The target is a MoaD/ThiS family protein from Sphingomonas, or possibly one domain of it: MKVRFYGRLGEMLGAEIDVDPPAGTDTVLKLREVLVQTYPDASTDLRQRSRACIADTMVSEDHKLLGTETIEFFPPLSGG

The starting binder is a nanobody (VHH): EVQLVESGGGLVQPGGSLRLSCAASGRTSSITAMAWFRQAPGQEREFVAGITADNIIKLYADSVRGRFTNSRDNSKNTLYLQMNSLRAEDTAVYYCAALTRRLSAGWWLPTAMDYWGQGTLVTVSS

Here is the predicted structure of the unmutated complex.
């Protein structure tokens, strides 16, 4: 699946990566944890300072993933 | 320490394909990511493709996305780069590199890499 990052995460991790997650990574929360495990220094930005979006729609942490989606992580609306 | 040896470079026509290999030896369990870089004459060394040691995350330079595919066989400690639809601008010395520190921002930069191979020449010419 394709993962895009905006703002600080994009500067840290690159604007776009390809992810082949382990079996059982079937929710947005589990995908965040896979990314945190790979990039421990980005854990705060991934867990607390980003919002997940699929097909221009914000999605919850328990949103089911098919593994073929493009998911985008946006910075929070802090200060604006 | 980690030793990296590239192979598979050569002369190929535009539109052709070539597969590079990078055999890693030594303390390979310390590797957290591997990457391919390339350097054309008179140019800076540039990132081509990267892969985390767990094979979960792959990253490509925009200039090669969709044409190049990297993969890693952890049982053989070998990194591969499949290069398809080759163009003259792909002509360069290709370097394998390995990172043995915790992954952090900018791990795809040349300055982040801990070990380098000697390079393999790829020439794309008719």
């Amino acid at each position: 699946m394709k993962v895009r990052f905006y703002g600080r995460l994009g500067e840290m991790l690159g604007a776009e990566i390809d992810v082949d997650p382990p079996a059982g990574t079937d929710t947005v929360l589990k995908l965040r944890e896979v990314l945190v495990q790979t990039y421990p220094d980005a854990s705060t930005d991934l867990r607390q300072r980003s919002r997940a979006c699929i097909a221009d729609t914000m999605v919850s942490e328990d949103h089911k993933l098919l593994g073929t989606e493009t998911i985008e992580f946006f910075p929070p609306l802090s200060g604006g | 320490e980690v030793q990296l040896v590239e192979s598979g470079g050569g002369l190929v026509q535009p539109g052709g394909s070539l597969r590079l290999s990078c055999a890693a030896s030594g303390r390979t369990s310390s590797i957290t990511a591997m990457a391919w870089f390339r350097q054309a004459p008179g140019q800076e060394r540039e990132f081509v493709a990267g892969i985390t040691a767990d094979n979960i995350i792959k990253l490509y330079a925009d200039s090669v996305r969709g044409r190049f595919t990297n993969s890693r066989d952890n049982s053989k400690n070998t990194l591969y780069l499949q290069m398809n639809s080759l163009r003259a601008e792909d002509t360069a010395v290709y370097y394998c590199a390995a990172l043995t520190r915790r992954l952090s921002a900018g791990w795809w930069l040349p300055t982040a890499m801990d070990y380098w191979g000697q390079g393999t020449l790829v020439t794309v010419s008719s």

The target site combines helical residues (Glu11 to Leu13, Val34, Thr38), a strand (Glu16 to Val19) and loops (Gly14, Asp20 to Pro22, Tyr39 to Asp41). Numbering is sequential along each chain, not by an antibody scheme. All structures and binding effects here are computed, not measured.

In the starting model, the binder's CDR2 follows the target strand: Lys58 and Ile56 make backbone hydrogen bonds to target Asp18 and Asp20, and framework Arg65 forms a salt bridge with target Glu16. CDR3 covers target Met12 to Gly14 and Thr38 to Pro40, with Trp107 hydrogen bonded to target Tyr39. Every change below is to the binder, and the starting design is the first lead.

## Candidate 1: positions 57, 59 and 102

Changing isoleucine 57 to leucine, leucine 59 to proline and arginine 102 to glutamine is predicted to make binding far less avid than in the current lead. No reliable complex emerges. In the lead, Ile57 rests on target Ile17, Thr38 and Tyr39, Leu59 grazes Glu16 and Ile17, and Arg102 lies against Pro40. Proline could distort the backbone beside the Lys58 hydrogen bond, but the three effects cannot be separated.

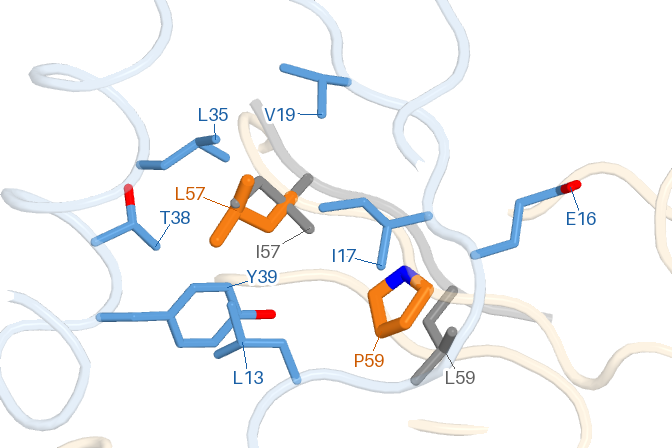
Isoleucine 57 to leucine and leucine 59 to proline near target Glu16, Ile17, Thr38 and Tyr39, with old side chains gray, new ones orange and target residues blue. Each close-up shows one of several predicted models, with close polar atoms joined by dashes; the description keeps to bonds found in a majority of the models.

## Candidate 2: positions 57, 103 and 106

For isoleucine 57 to valine, leucine 103 to valine and glycine 106 to tyrosine, the computed result is a gain in binding over the current lead. Val57 keeps target Ile17 and Thr38 but lets go of Tyr39, while position 103 shifts from Thr38 to Tyr39. Tyr106 retains glycine's backbone hydrogen bond to target Met12 and adds packing against Glu11 and Met12. The backbone of binder Ala105 also gains a hydrogen bond to target Asp41. The changes share the credit, and all three are carried forward.

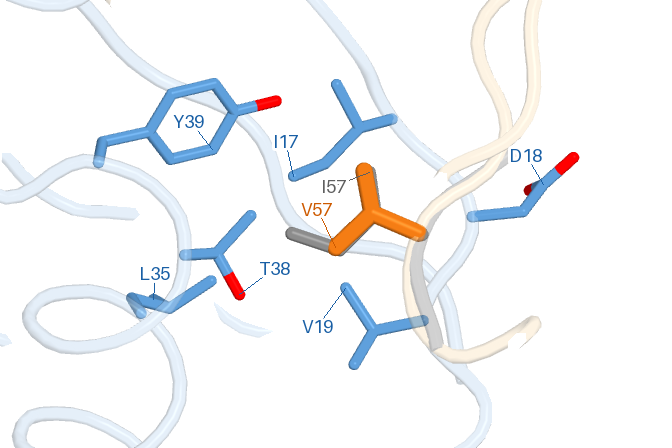
Isoleucine 57 to valine beside target Ile17, Thr38 and Tyr39.

## Candidate 3: position 56

The predicted binding call for isoleucine 56 to lysine is a large loss against the current lead. Ile56 pairs its backbone with target Asp20 and sets its side chain on Pro22; with lysine, the complex cannot be modelled with confidence. A flexible, charged chain is probably a poor partner for the nonpolar proline ring, even with an aspartate nearby.

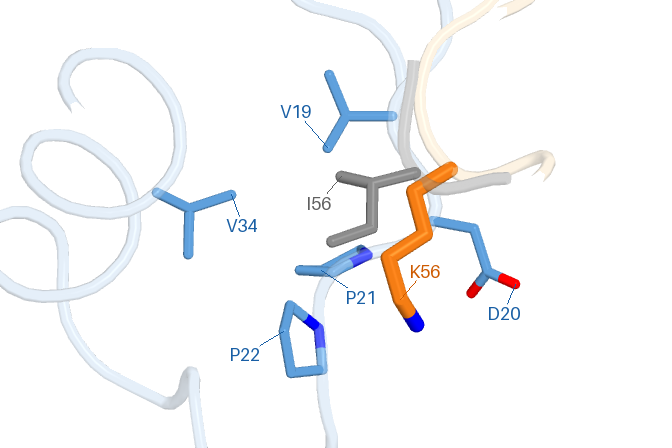
Isoleucine 56 to lysine near target Asp20, Pro21 and Pro22.

## Candidate 4: positions 52, 104 and 106

The variant with threonine 52 to arginine, serine 104 to lysine and tyrosine 106 to phenylalanine is expected to bind much less avidly than the current lead. Its placement on the target is uncertain. Thr52 only brushes target Thr38, and Ser104 brushes Tyr39 and Asp41, so two long cationic chains may not fit there. Losing the tyrosine hydroxyl cannot be judged separately.

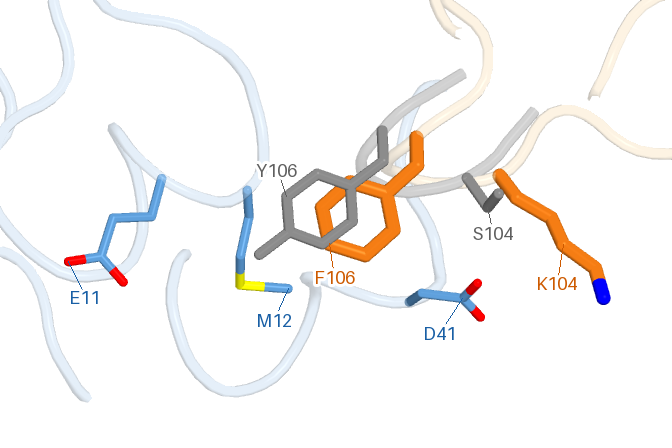
Tyrosine 106 to phenylalanine and serine 104 to lysine, with target Glu11, Met12 and Asp41.

## Candidate 5: position 106

With tyrosine 106 to leucine, modelled binding comes out level with the current lead. Leucine keeps both the backbone hydrogen bond and the packing at target Met12, but drops the Glu11 contact. Elsewhere, binder Ala105 loses its bond to target Asp41, and Val57 picks up Tyr39. An aromatic ring appears dispensable if Met12 stays covered. The lead keeps tyrosine.

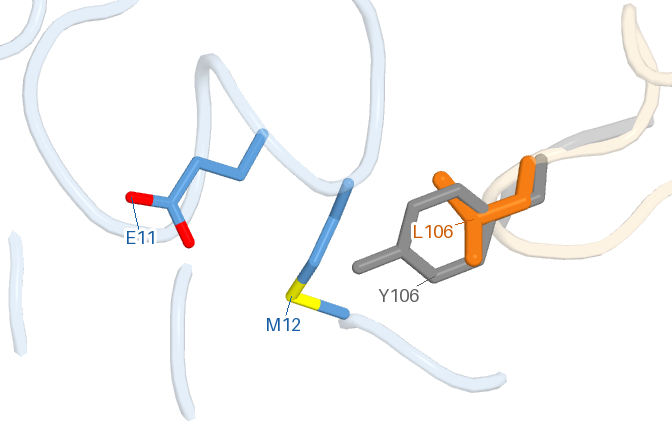
Tyrosine 106 to leucine beside target Glu11 and Met12.

## Candidate 6: position 108

For tryptophan 108 to tyrosine, the prediction is a gain in binding over the current lead. The tryptophan lies against target Met12 and Leu13. Tyrosine trades that packing for a hydrogen bond to the backbone of target Glu11, presumably through its hydroxyl. A well-placed polar group seems more useful here than a larger ring. Tyr108 joins the lead.

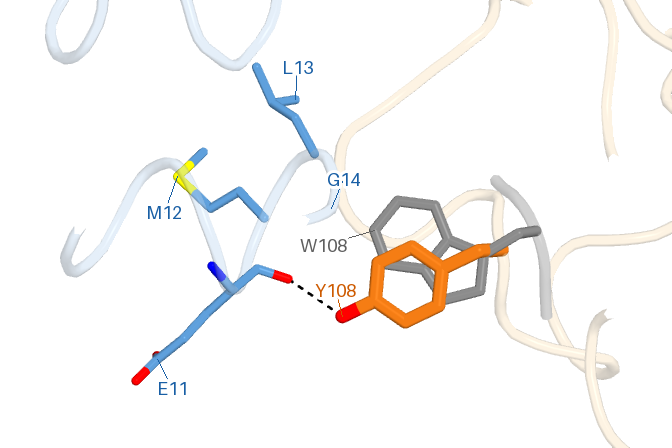
Tryptophan 108 to tyrosine alongside target Glu11 to Gly14.

## Candidate 7: position 106

The tyrosine 106 to isoleucine variant is predicted to bind far less avidly than the current lead. Isoleucine only skims target Met12, without the backbone bond. Binder Ala105 and Trp107 also lose their hydrogen bonds to target Asp41 and Tyr39, although Val57 gains contact with Tyr39. Since its isomer leucine is tolerated, branching next to the backbone may be what unsettles the loop.

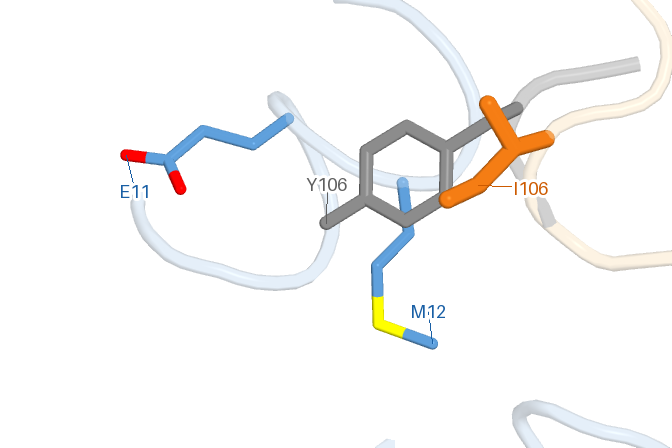
Tyrosine 106 to isoleucine beside target Glu11 and Met12.

## Candidate 8: position 102

Arginine 102 to glutamine, now tested alone, yields a computed gain in binding over the current lead. Both side chains lie against target Pro40, so the contacts do not explain the difference. A shorter, neutral chain may simply suit that nonpolar ring better. The result also points suspicion in candidate 1 toward its CDR2 changes, though the background differs. Gln102 is kept.

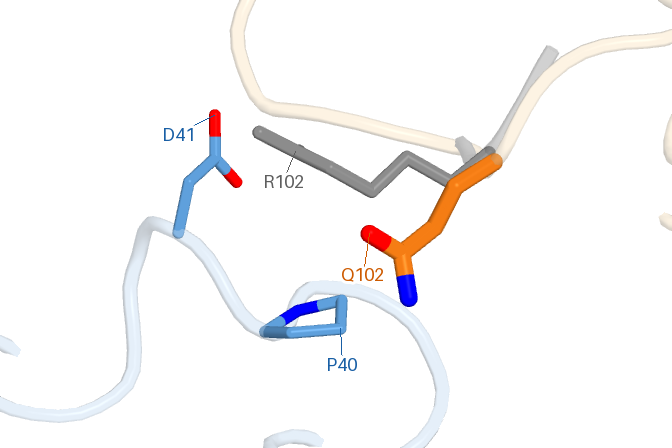
Arginine 102 to glutamine near target Pro40 and Asp41.

## Candidate 9: positions 56, 59 and 106

The modelled call for isoleucine 56 to valine, leucine 59 to proline and tyrosine 106 to lysine is a large loss of binding relative to the current lead. No dependable binding geometry is found. The changes disturb three packing points at once: binder 56 on target Pro22, 59 on Ile17, and 106 on Glu11 and Met12. Proline 59 is again a suspect, but is not isolated.

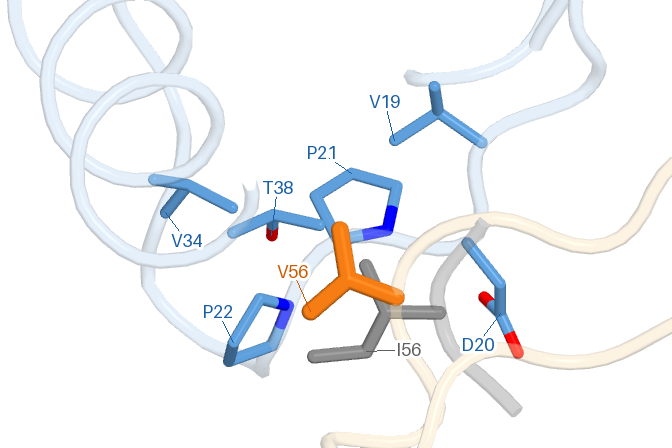
Isoleucine 56 to valine near target Asp20, Pro22 and Val34.

## Candidate 10: position 52

The threonine 52 to leucine variant is expected to bind much less avidly than the current lead. Leucine turns a glancing contact with target Thr38 into real packing, so the contacts alone do not account for this. Extra bulk may crowd neighbouring binder residues, which would also fit the arginine in candidate 4.

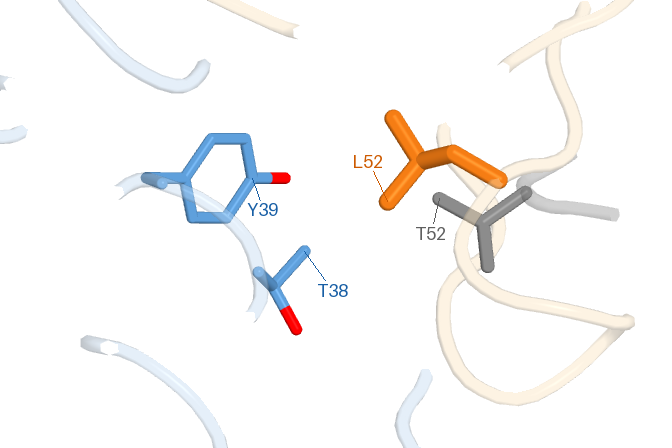
Threonine 52 to leucine beside target Thr38 and Tyr39.

## Candidate 11: positions 56, 59 and 106

For isoleucine 56 to glutamate, leucine 59 to tryptophan and tyrosine 106 to asparagine, computed binding falls far below the current lead. The binder has no convincing position on the target. Glutamate would bring negative charge near target Asp20, tryptophan could crowd Ile17, and asparagine offers Met12 little nonpolar surface. Any of these could contribute.

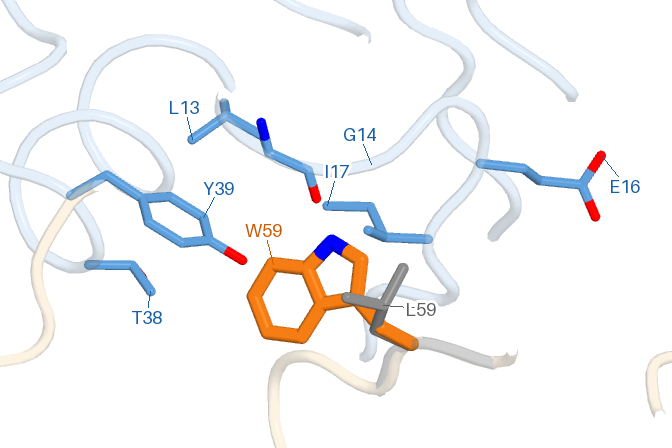
Leucine 59 to tryptophan, with the variant laid onto the earlier design's pose, near target Glu16, Ile17 and Tyr39.

## Candidate 12: position 105

The predicted call for alanine 105 to arginine is a large loss of binding against the current lead. Arginine preserves alanine's packing on target Met12 and its backbone bond to Asp41, and adds packing and a salt bridge with Asp41. These contacts leave the outcome unexplained. Confining and desolvating a long charged chain may cost more than the ion pair returns.

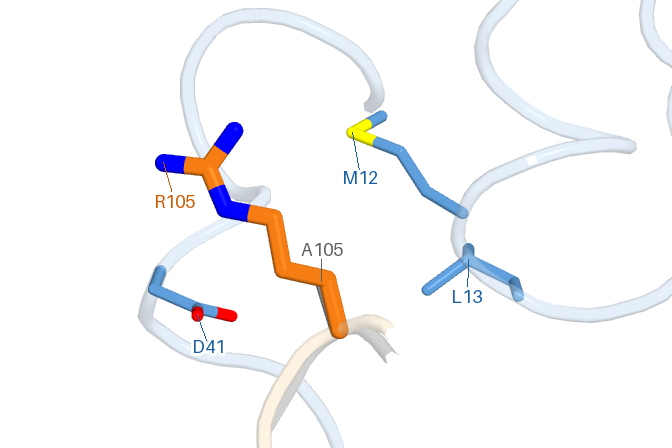
Alanine 105 to arginine with target Met12, Leu13 and Asp41.

## Candidate 13: position 106

With tyrosine 106 to asparagine alone, the binder is predicted to be far less avid than the current lead. Asparagine makes only marginal contact with target Glu11 and Met12, and the backbone bond disappears. New contacts from binder Val57 to target Tyr39 and from Arg65 to Asp18, the latter a salt bridge, do not compensate. A short polar amide seems ill suited to covering methionine.

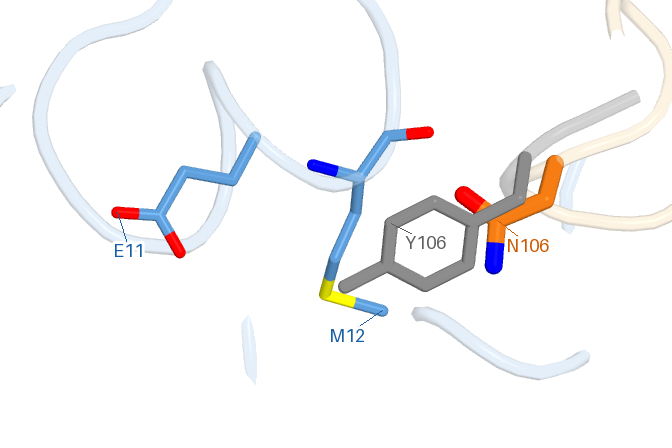
Tyrosine 106 to asparagine beside target Glu11 and Met12.

## Candidate 14: position 104

For serine 104 to glycine, the computed result is parity in binding with the current lead. Either residue only grazes target Tyr39 and Asp41, suggesting that the serine hydroxyl contributes little. Serine stays.

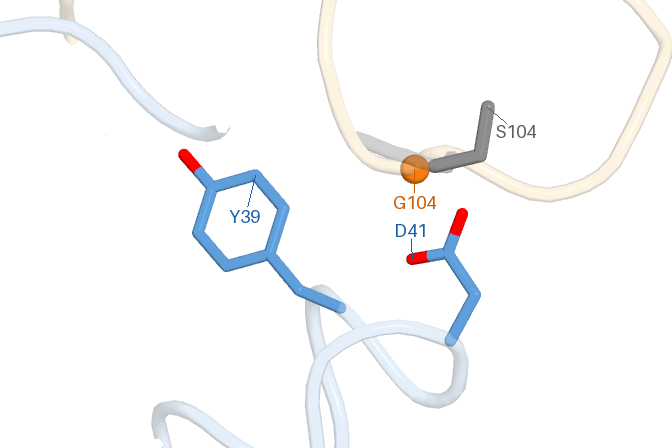
Serine 104 to glycine near target Tyr39 and Asp41.

## Candidate 15: position 106

The modelled call for tyrosine 106 to threonine is a large drop in binding from the current lead. The backbone bond to target Met12 survives, but packing on Glu11 and Met12 is gone, and binder Trp107 no longer packs on target Tyr39. The extra Val57 and Arg65 contacts seen with asparagine reappear. Threonine is both small and branched next to the backbone, and either may hurt.

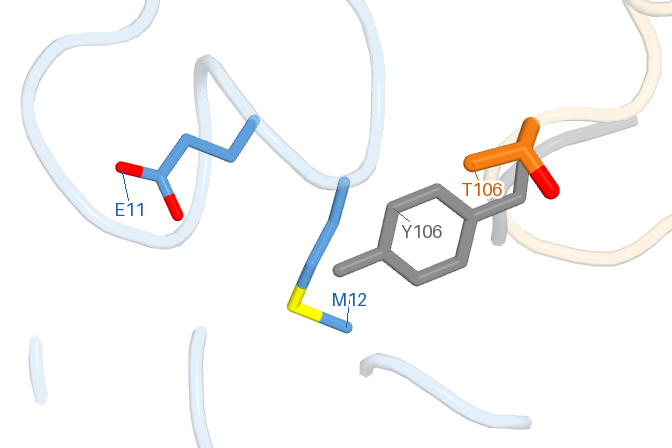
Tyrosine 106 to threonine beside target Glu11 and Met12.

## Candidate 16: position 113

The methionine 113 to tyrosine variant is predicted to bind more avidly than the current lead. Neither residue at this CDR3 position makes lasting contact with the target, so the interface offers no direct explanation. The ring might support the loop's bound shape from within the nanobody. Tyr113 is carried forward.

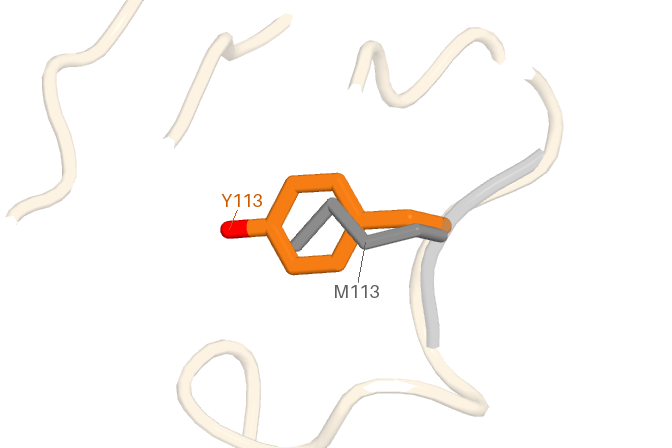
Methionine 113 to tyrosine, with no target residue close enough to be drawn.

## Candidate 17: position 106

Returning tyrosine 106 to glycine gives a large computed loss of binding relative to the current lead. The backbone bond to target Met12 remains, and binder Tyr108 gains packing on target Leu13, but position 106 has no side chain to cover Glu11 and Met12. This reversal isolates one change from candidate 2 and suggests that the tyrosine side chain matters in its own right.

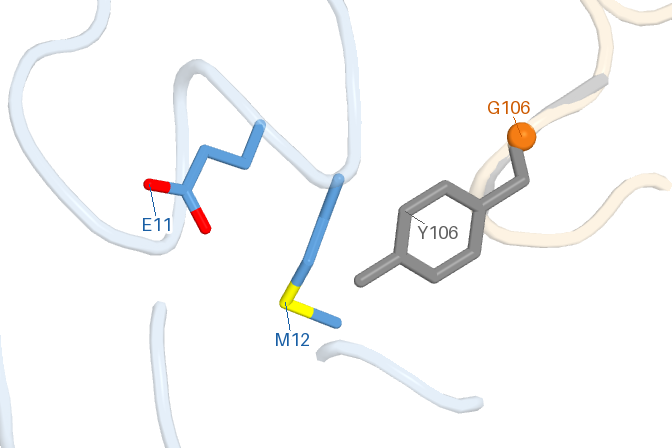
Tyrosine 106 to glycine beside target Glu11 and Met12.

## Candidate 18: position 55

The binding prediction for asparagine 55 to methionine is essentially unchanged from the current lead. Both residues have only fleeting contact with target Asp20, so this edge of CDR2 seems indifferent to the swap from polar to nonpolar. Asparagine is retained.

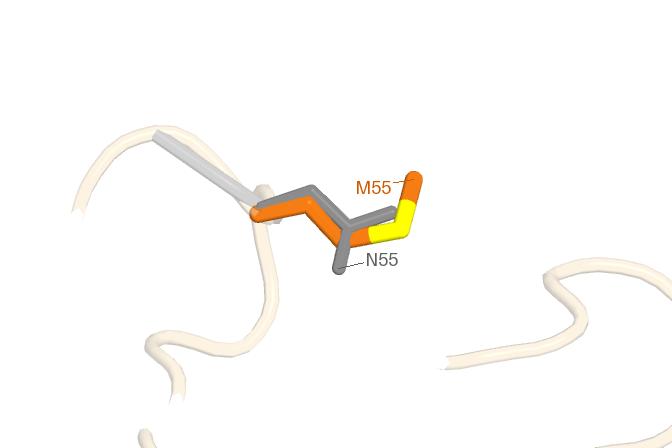
Asparagine 55 to methionine, with no target residue close enough to be drawn.

## Candidate 19: position 106

The tyrosine 106 to alanine variant is expected to bind far less avidly than the current lead. Alanine scarcely reaches target Met12, and both the backbone bond and the Glu11 contact are lost. A methyl group is nonpolar, but apparently too small for this surface.

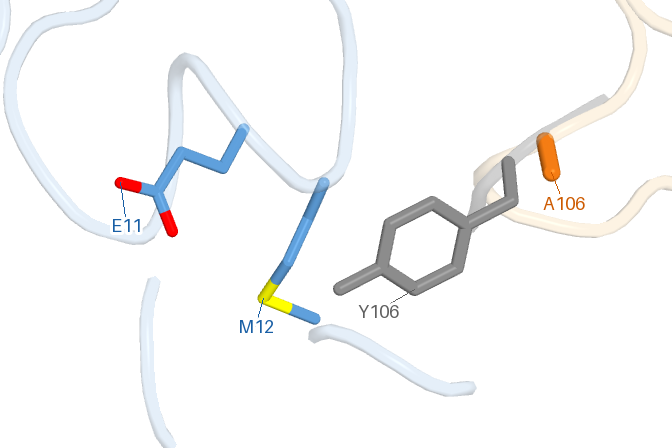
Tyrosine 106 to alanine beside target Glu11 and Met12.

## The resulting design

The best design overall is candidate 16: EVQLVESGGGLVQPGGSLRLSCAASGRTSSITAMAWFRQAPGQEREFVAGITADNIVKLYADSVRGRFTNSRDNSKNTLYLQMNSLRAEDTAVYYCAALTRQVSAYWYLPTAYDYWGQGTLVTVSS

It differs from the start at Val57, Gln102, Val103, Tyr106, Tyr108 and Tyr113. It is predicted to bind far better than the starting nanobody, and its interface is modelled with confidence.

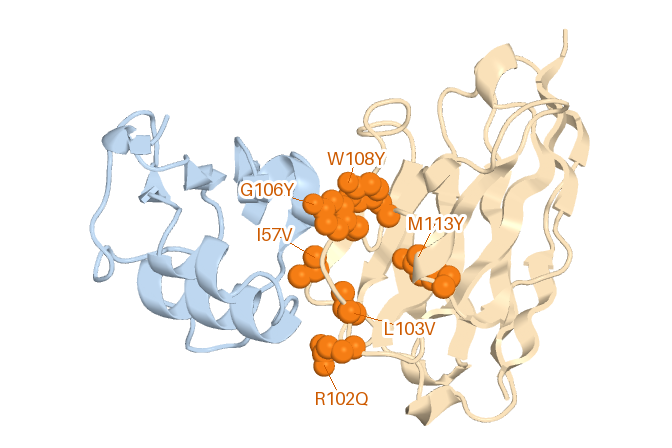
The whole final complex, with the target pale blue, the binder pale orange and side chains that differ from the start as orange spheres.

## What the target wants

Along the target strand, the predictions favor a CDR2 that keeps backbone hydrogen bonds from binder 56 and 58 to target Asp20 and Asp18. Aliphatic side chains supply the packing: Ile56 on Pro22, Val57 on Ile17 and Thr38, and Leu59 on Ile17. Framework Arg65 pairs with target Glu16.

In CDR3, they favor a large, mostly nonpolar residue at 106, unbranched next to the backbone, that both covers target Met12 and hydrogen bonds to its backbone. Tyrosine and leucine qualify, while phenylalanine is untested alone. Around it, the preferred set is a small Ala105 against target Met12, Tyr108 bonding to the Glu11 backbone, neutral Gln102 on Pro40, and Val103 and Trp107 on Tyr39, though those two are never varied singly. Tyr113 is favored away from the interface, and positions 55 and 104 each tolerate the one swap tested alone.

The predictions argue against small, short polar or beta-branched residues at 106, lysine at 56, arginine at 105 and added bulk at 52. Proline at 59 is suspect, but appears only alongside other changes. On this target, an extra contact or salt bridge does not by itself mean better predicted binding.